# Editing a minibinder against uridine kinase

The target was uridine kinase from Actinomycetes, possibly a single domain of it.

Target sequence: MAVDGPDVAGPETLARAVAERLPPLGRPAVVVPAAGFLRPASLRLEHGRIDPDARYTDWLDARALAREVLDRVGPGGPAEYLPVLWDVARDRAARAGYEPMPPRGVLLVPGPLLQGVGLAFDVVVHLRVAPAARRRRFPAEQAWELPAFDRYDDEVDPAALADAVVLADRPEHPALVLQGRFG

Starting binder sequence: SELVMIETETILSDDGKTLTFSFLIEMDGDRTELTFTWTEDSLEITVKDLDTGEEATRTFRFPSEDDQ

Here is the predicted structure of the unmutated complex.
Amino acid sequence: MAVDGPDVAGPETLARAVAERLPPLGRPAVVVPAAGFLRPASLRLEHGRIDPDARYTDWLDARALAREVLDRVGPGGPAEYLPVLWDVARDRAARAGYEPMPPRGVLLVPGPLLQGVGLAFDVVVHLRVAPAARRRRFPAEQAWELPAFDRYDDEVDPAALADAVVLADRPEHPALVLQGRFG
Amino acid sequence: SELVMIETETILSDDGKTLTFSFLIEMDGDRTELTFTWTEDSLEITVKDLDTGEEATRTFRFPSEDDQ
Repeated sequence: MAVDGPDVAGPETLARAVAERLPPLGRPAVVVPAAGFLRPASLRLEHGRIDPDARYTDWLDARALAREVLDRVGPGGPAEYLPVLWDVARDRAARAGYEPMPPRGVLLVPGPLLQGVGLAFDVVVHLRVAPAARRRRFPAEQAWELPAFDRYDDEVDPAALADAVVLADRPEHPALVLQGRFG
Repeated sequence: SELVMIETETILSDDGKTLTFSFLIEMDGDRTELTFTWTEDSLEITVKDLDTGEEATRTFRFPSEDDQ
């Protein structure tokens, strides 16, 4: 399950809250934040520290997330996953080992900009923050990222692509858009 | 203070096979109740706009081979 949304919408908080509630059913949950799969700073910041096009295209190592997590827990995989690839705070390899995926476990991947990058999730929950709300809520030091989220809305249309949409803009975008090819 | 209030009651069915929990999510006056209903082989997601009362529900099946 992907929990796709900007950090100000709390995708990791929601994913961890879901994981904390699952134990009574006997289904283990694993939270693997997408933030552990960002590229090294040398690649992310090649065109400066505040380039929104780089934020959109160069930050997430989607191939590594697919290879080391999604493919490994998926059909035909070894039932294991890498919990983190890159220590962004220290800008170095995290040196984590693979961990076993529990049988019948739920994998939760929270983070921004997760759709339209070739990641195969079974379920996508999108936490929508409308453009005006994003401008109000992004911390000043992150406001340079806003064009990347505008581009995401334009090129991917994550609210239309996701399986469930939460926190929609009220006037023309209801909070409830469970639109689906499925039904 | 404007974002995300998580208040849930976790309900396990009498047979122990169905688990339901909800989140109240609020941002900028937009109030949404997100409900997850889990079984051994399915997930049901209900999203309810608490201001209009509109809701939708979608069910997903996940065989054991599709664990992620």

All structures here were modeled, so every effect on binding is a prediction rather than a measurement.

## The binder's central strands

Round 1 applied T32N/D49N to the starting design, the initial reference, and was predicted to be tolerated. On the binder's third strand, Asn32 kept threonine's contact with target Val166 and added a hydrogen bond to the backbone of target Leu167. On the fourth, Asn49 only grazed target Leu176, as aspartate had. The new bond brought no evident benefit, and neither edit was kept.

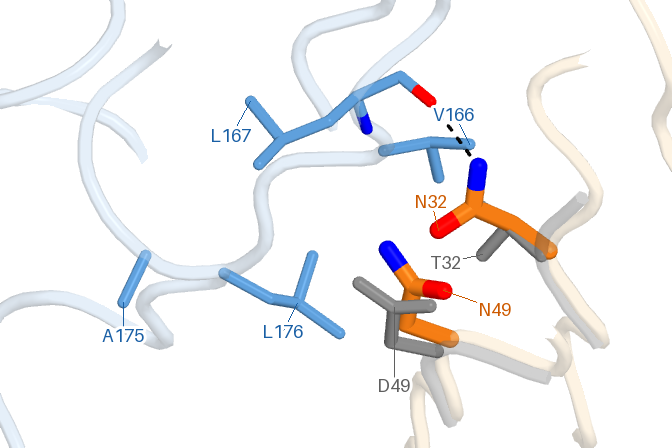
T32N/D49N near target Val166, Leu167 and Leu176, with old side chains in gray, new ones in orange and target residues in blue. The close-ups each come from a single predicted structure, whose polar contacts are dashed; the text follows the consensus of the predictions, so the two can differ.

In round 2, L34V/F36V gave a predicted loss. These third-strand residues had covered a hydrophobic patch, Leu34 meeting target Leu14 and Val166, and Phe36 meeting target Met1 and Val18. Val34 reached only Val166, and Val36 had no stable partner. The shorter side chains probably left the patch underfilled, and the reference stood.

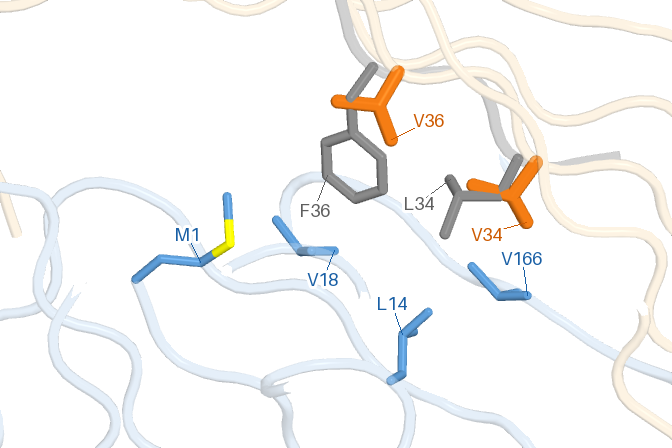
L34V/F36V beside target Met1, Leu14, Val18 and Val166.

Round 3, F21W/G29E/I45M, was predicted to be damaging and was dropped. Second-strand Phe21 had rested against target Val18, Arg21 and Leu22, and fourth-strand Ile45 against target Ala164, while the binder's loop residue Gly29 had no lasting contact. The variant could not be placed reliably on the target, so crowding by the larger tryptophan is only a guess.

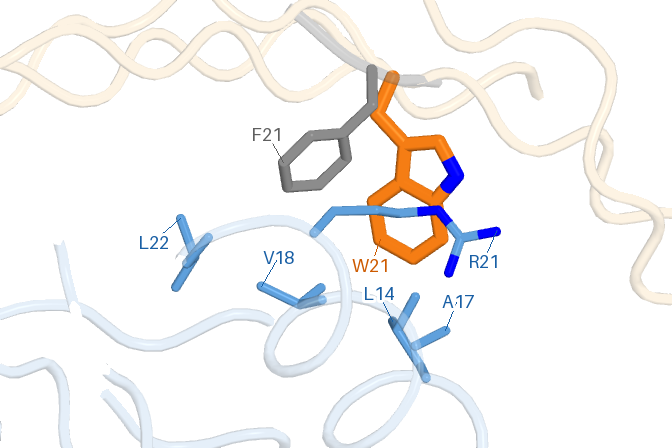
F21W with target Leu14, Ala17, Val18, Arg21 and Leu22.

## The outer strands and the patch around target Val166

L12E/F60R, in round 4, left predicted binding about the same and was not adopted. First-strand Leu12 had brushed target Pro24, a contact glutamate lost. Fifth-strand Phe60 had leaned on target Val123 and Asp163; arginine retained Val123 and formed a salt bridge with Asp163. Its long, charged side chain may have compensated for the missing ring.

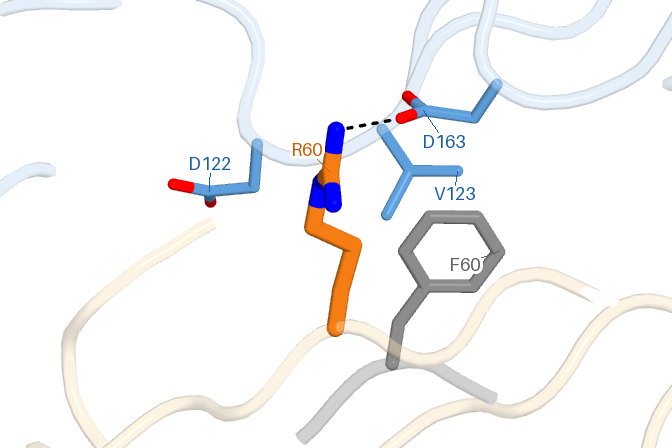
F60R next to target Asp122, Val123 and Asp163.

Round 5 tried L34V/E55R, which was predicted to be tolerated without displacing the reference. Binder Val34 again lost target Leu14 and kept Val166, while fifth-strand position 55 had no steady contact before or after. This suggests that the loss in round 2 came from removing Phe36, or from shortening both neighbors together.

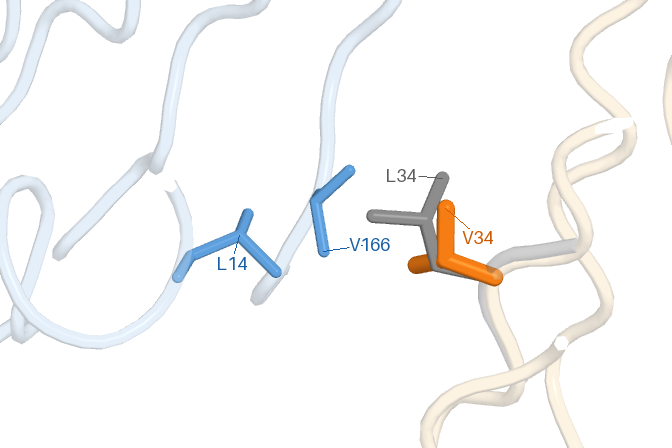
L34V alongside target Leu14 and Val166.

## The second strand and its neighbors

With F21L/M27D/T32N, round 6 produced a predicted gain, and all three edits entered the reference. Binder Met27 had touched target Val129, Arg137 and Leu167; Asp27 gave up Val129 but formed a salt bridge with Arg137. Binder Leu21 held target Val18 and Arg21 while releasing Leu22, and binder Asn32 again bonded to the backbone of target Leu167.

Pairing an acid with arginine plausibly helped, especially as T32N had shown no benefit in round 1. However, the binder also shifted on the target, and no single edit can take the credit.

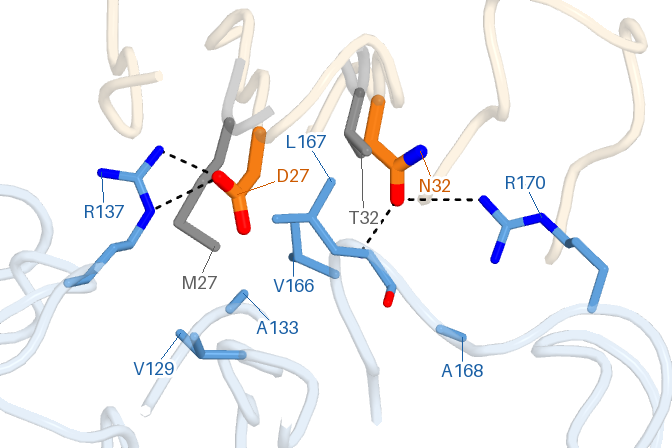
M27D/T32N among target Val129, Arg137, Val166 and Leu167.

Round 7, G16M/L19Y/A56Y, brought a large predicted loss and was discarded. Second-strand Leu19 had nestled among target Arg21, Leu22 and Leu25. Tyrosine instead met Leu25 and Arg27, hydrogen bonding to the Leu25 backbone. The binder's loop position 16 lost its faint contact with target Pro24 and Leu25, and fifth-strand position 56 traded target Leu176 for a glancing touch on Asp163. The binder moved, perhaps to accommodate the added bulk.

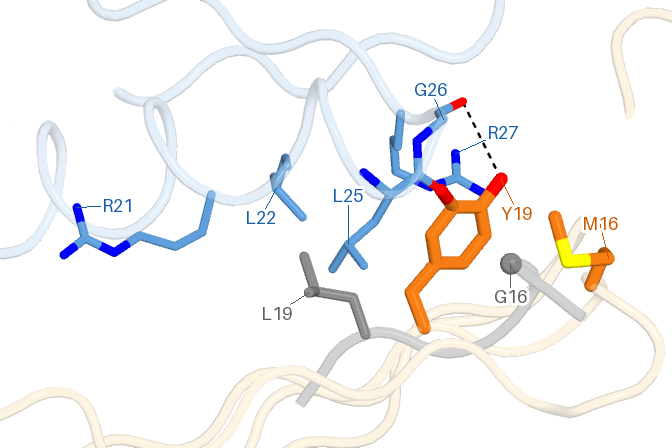
G16M/L19Y near target Arg21, Leu22, Leu25 and Arg27.

## The sheet's edges and loops

The round 8 variant, M5L/D49N/R58Y, was predicted to bind far more weakly and was set aside. Fifth-strand Arg58 had made a salt bridge with target Asp163; tyrosine lay against Asp163 and Val123 but offered no positive charge. First-strand Leu5 kept methionine's contact with target Leu14 and added Thr13, while binder position 49 remained unengaged. Losing the charge pair is a plausible cause, though M5L and a shift in the binder's placement cloud that reading.

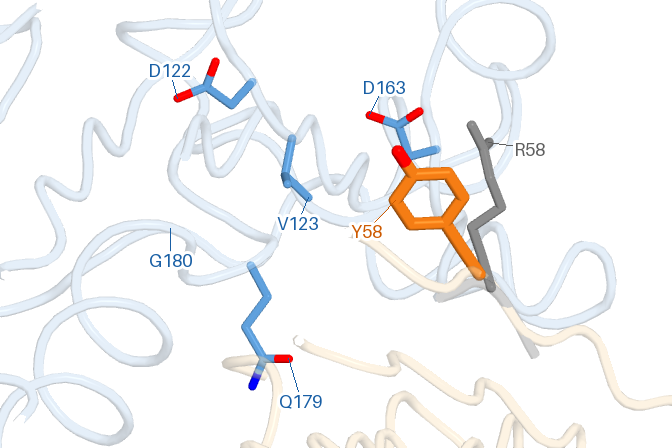
R58Y beside target Asp122, Val123 and Asp163.

Round 9's T10N/D30F made little predicted difference, so the reference stayed. On the first strand, Asn10 only skimmed target Arg21, which threonine had contacted more fully. On the third, Phe30 settled against target Asp169, whereas aspartate had just reached Leu167. An aromatic ring probably had little to gain beside an acidic loop residue.

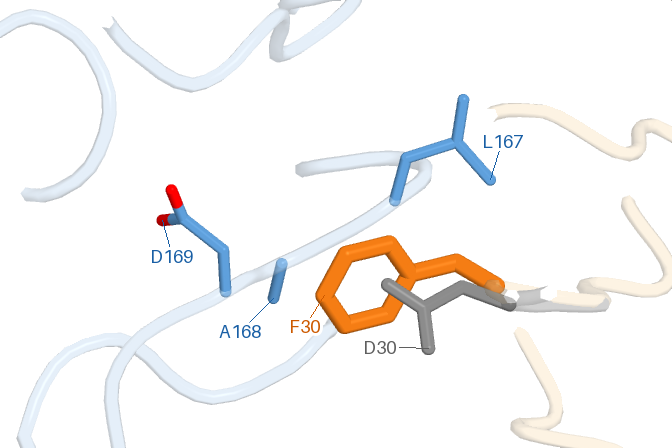
D30F with target Leu167, Ala168 and Asp169.

In round 10, E40K/F62M/E65D was predicted to be neutral, and these loop edits were left behind. Binder Glu40 had used its backbone to hydrogen bond with target Arg27 and Arg104, and lysine preserved the Arg27 bond. Reliance on backbone atoms may explain why reversing the charge mattered so little. Binder Met62 lost phenylalanine's contact with target Arg27, and position 65 had no stable partner in either form.

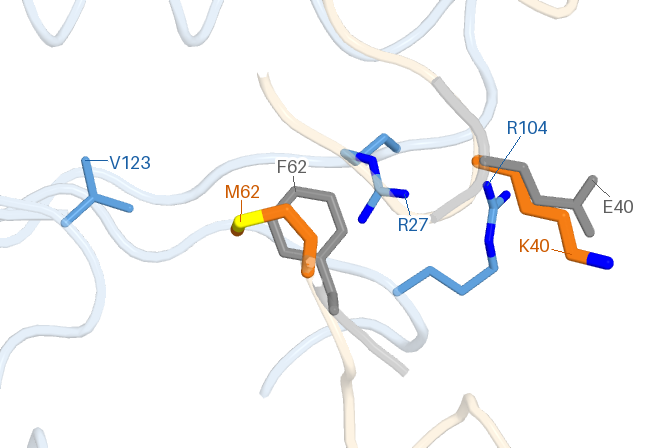
E40K/F62M near target Arg27, Arg104 and Val123.

## Along the target helix at Leu22 and Leu25

Round 11 combined T10N/W38F for a large predicted gain, and both edits were carried forward. Third-strand Trp38 had touched target Met1, Leu22, Leu25 and Arg27. The smaller phenylalanine sat against Val18, Leu22 and Leu25, all hydrophobic helix residues. Binder Asn10 maintained the contact with target Arg21. Farther away, binder Ser1 gained a backbone-to-backbone hydrogen bond with target Arg137, and binder Leu3 reached target Val129.

Because T10N had been part of a neutral pair in round 9, W38F is the likelier contributor, though it was never tested alone. The smaller ring may have let the whole binder seat better.

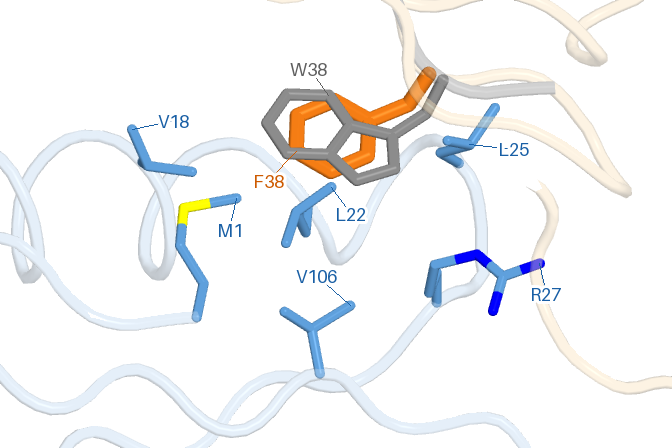
W38F among target Met1, Val18, Leu22, Leu25, Arg27 and Val106.

G16Q/L43A, in round 12, was predicted to be damaging and was not retained. Binder Gln16 lightly touched target Pro24 and Leu25, much as glycine had touched Leu25. Fourth-strand Ala43 lost leucine's marginal contact with target Met1. These small local changes explain little, but the binder's N-terminus also lost backbone hydrogen bonds to target Val8 and Arg137.

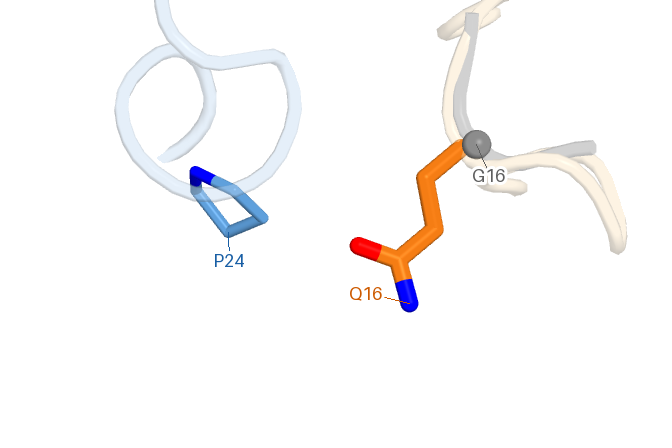
G16Q next to target Pro24.

Round 13 introduced G16E/L19E, and the design was predicted to bind much more weakly, leaving the reference intact. Binder Glu19 kept target Leu25 but lost leucine's contacts with Arg21 and Leu22, and binder Glu16 lost glycine's slight touch on Leu25. The binder shifted, and the same N-terminal bonds disappeared. A carboxylate probably suits this greasy helix face poorly, although replacing the flexible glycine could also have contributed.

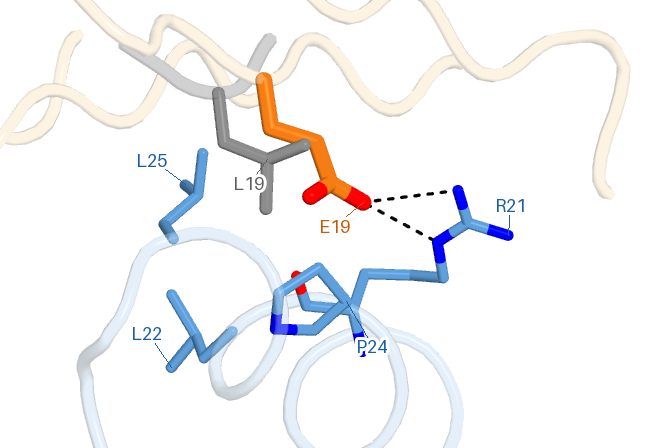
L19E beside target Arg21, Leu22, Pro24 and Leu25.

In round 14, D30V/F38W led to a predicted loss and was rejected. Binder Val30 made fuller contact with target Leu167 than aspartate had. The restored Trp38 kept phenylalanine's partners and added target Met1, Arg27 and Val106, yet the binder's N-terminus lost contacts with target Val8 and Arg137. Together with round 11, this suggests that the ring's fit mattered more than its reach, although D30V may share responsibility.

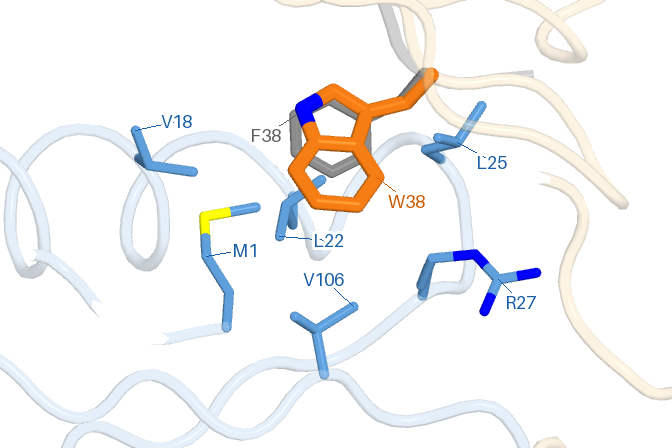
F38W with target Met1, Val18, Leu22, Leu25, Arg27 and Val106.

## Around target Arg137

Round 15, D27I/D51E, was predicted to weaken binding, and neither edit was kept. Isoleucine exchanged binder Asp27's salt bridge to target Arg137 for nonpolar contacts with Ala9 and Leu167. The binder's N-terminal hydrogen bonds to Arg137 also vanished. Since loop position 51 had no steady target contact either way, the lost charge at position 27 is the more likely explanation.

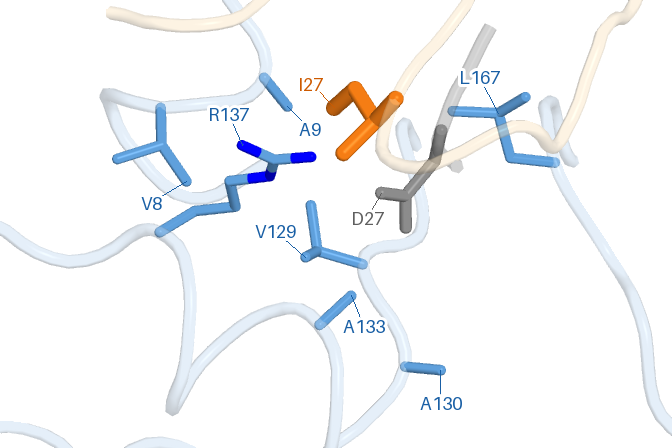
D27I near target Val8, Ala9, Arg137 and Leu167.

## The whole interface

The best design was the round 11 reference, carrying T10N/F21L/M27D/T32N/W38F. It was predicted to bind far more tightly than the start, with a confidently modeled interface.

Final binder sequence: SELVMIETENILSDDGKTLTLSFLIEDDGDRNELTFTFTEDSLEITVKDLDTGEEATRTFRFPSEDDQ

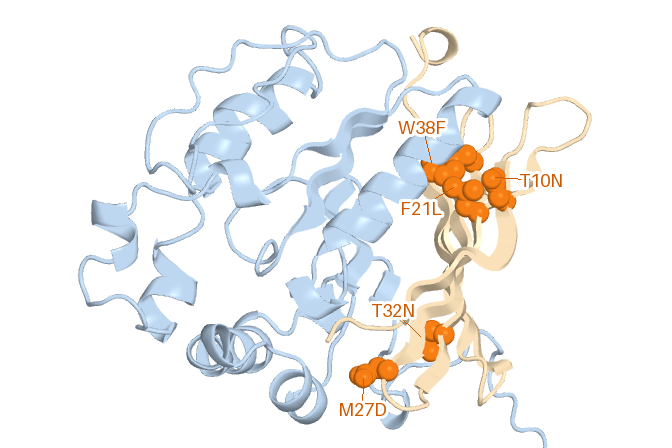
The final complex, with the target in pale blue, the binder in pale orange and side chains that differ from the start as orange spheres.

The predictions favor a hydrophobic sheet face fitted to the target helix from Leu14 to Leu25, supplied by binder Leu19, Leu21, Phe23, Leu34, Phe36 and Phe38. Size appears to matter: phenylalanine was favored over tryptophan at 38 and over valine at 36, while 34 accepted valine. Nearby, binder Ile25 and Asn32 covered target Val166 and Leu167.

Around that core, the models favor complementary charges, with binder Asp27 and Asp28 facing the target's Arg136/Arg137 patch and binder Arg58 facing target Asp163. They also favor an N-terminus that hydrogen bonds to target Val8 and Arg137. Binder positions 40, 60 and 62 looked more forgiving.

Because edits came in groups, the cautions are inferences. The predictions argue against tyrosine or glutamate at binder position 19, tryptophan at 21 or 38, replacing Gly16, and trading the salt bridges at 27 or 58 for uncharged contacts.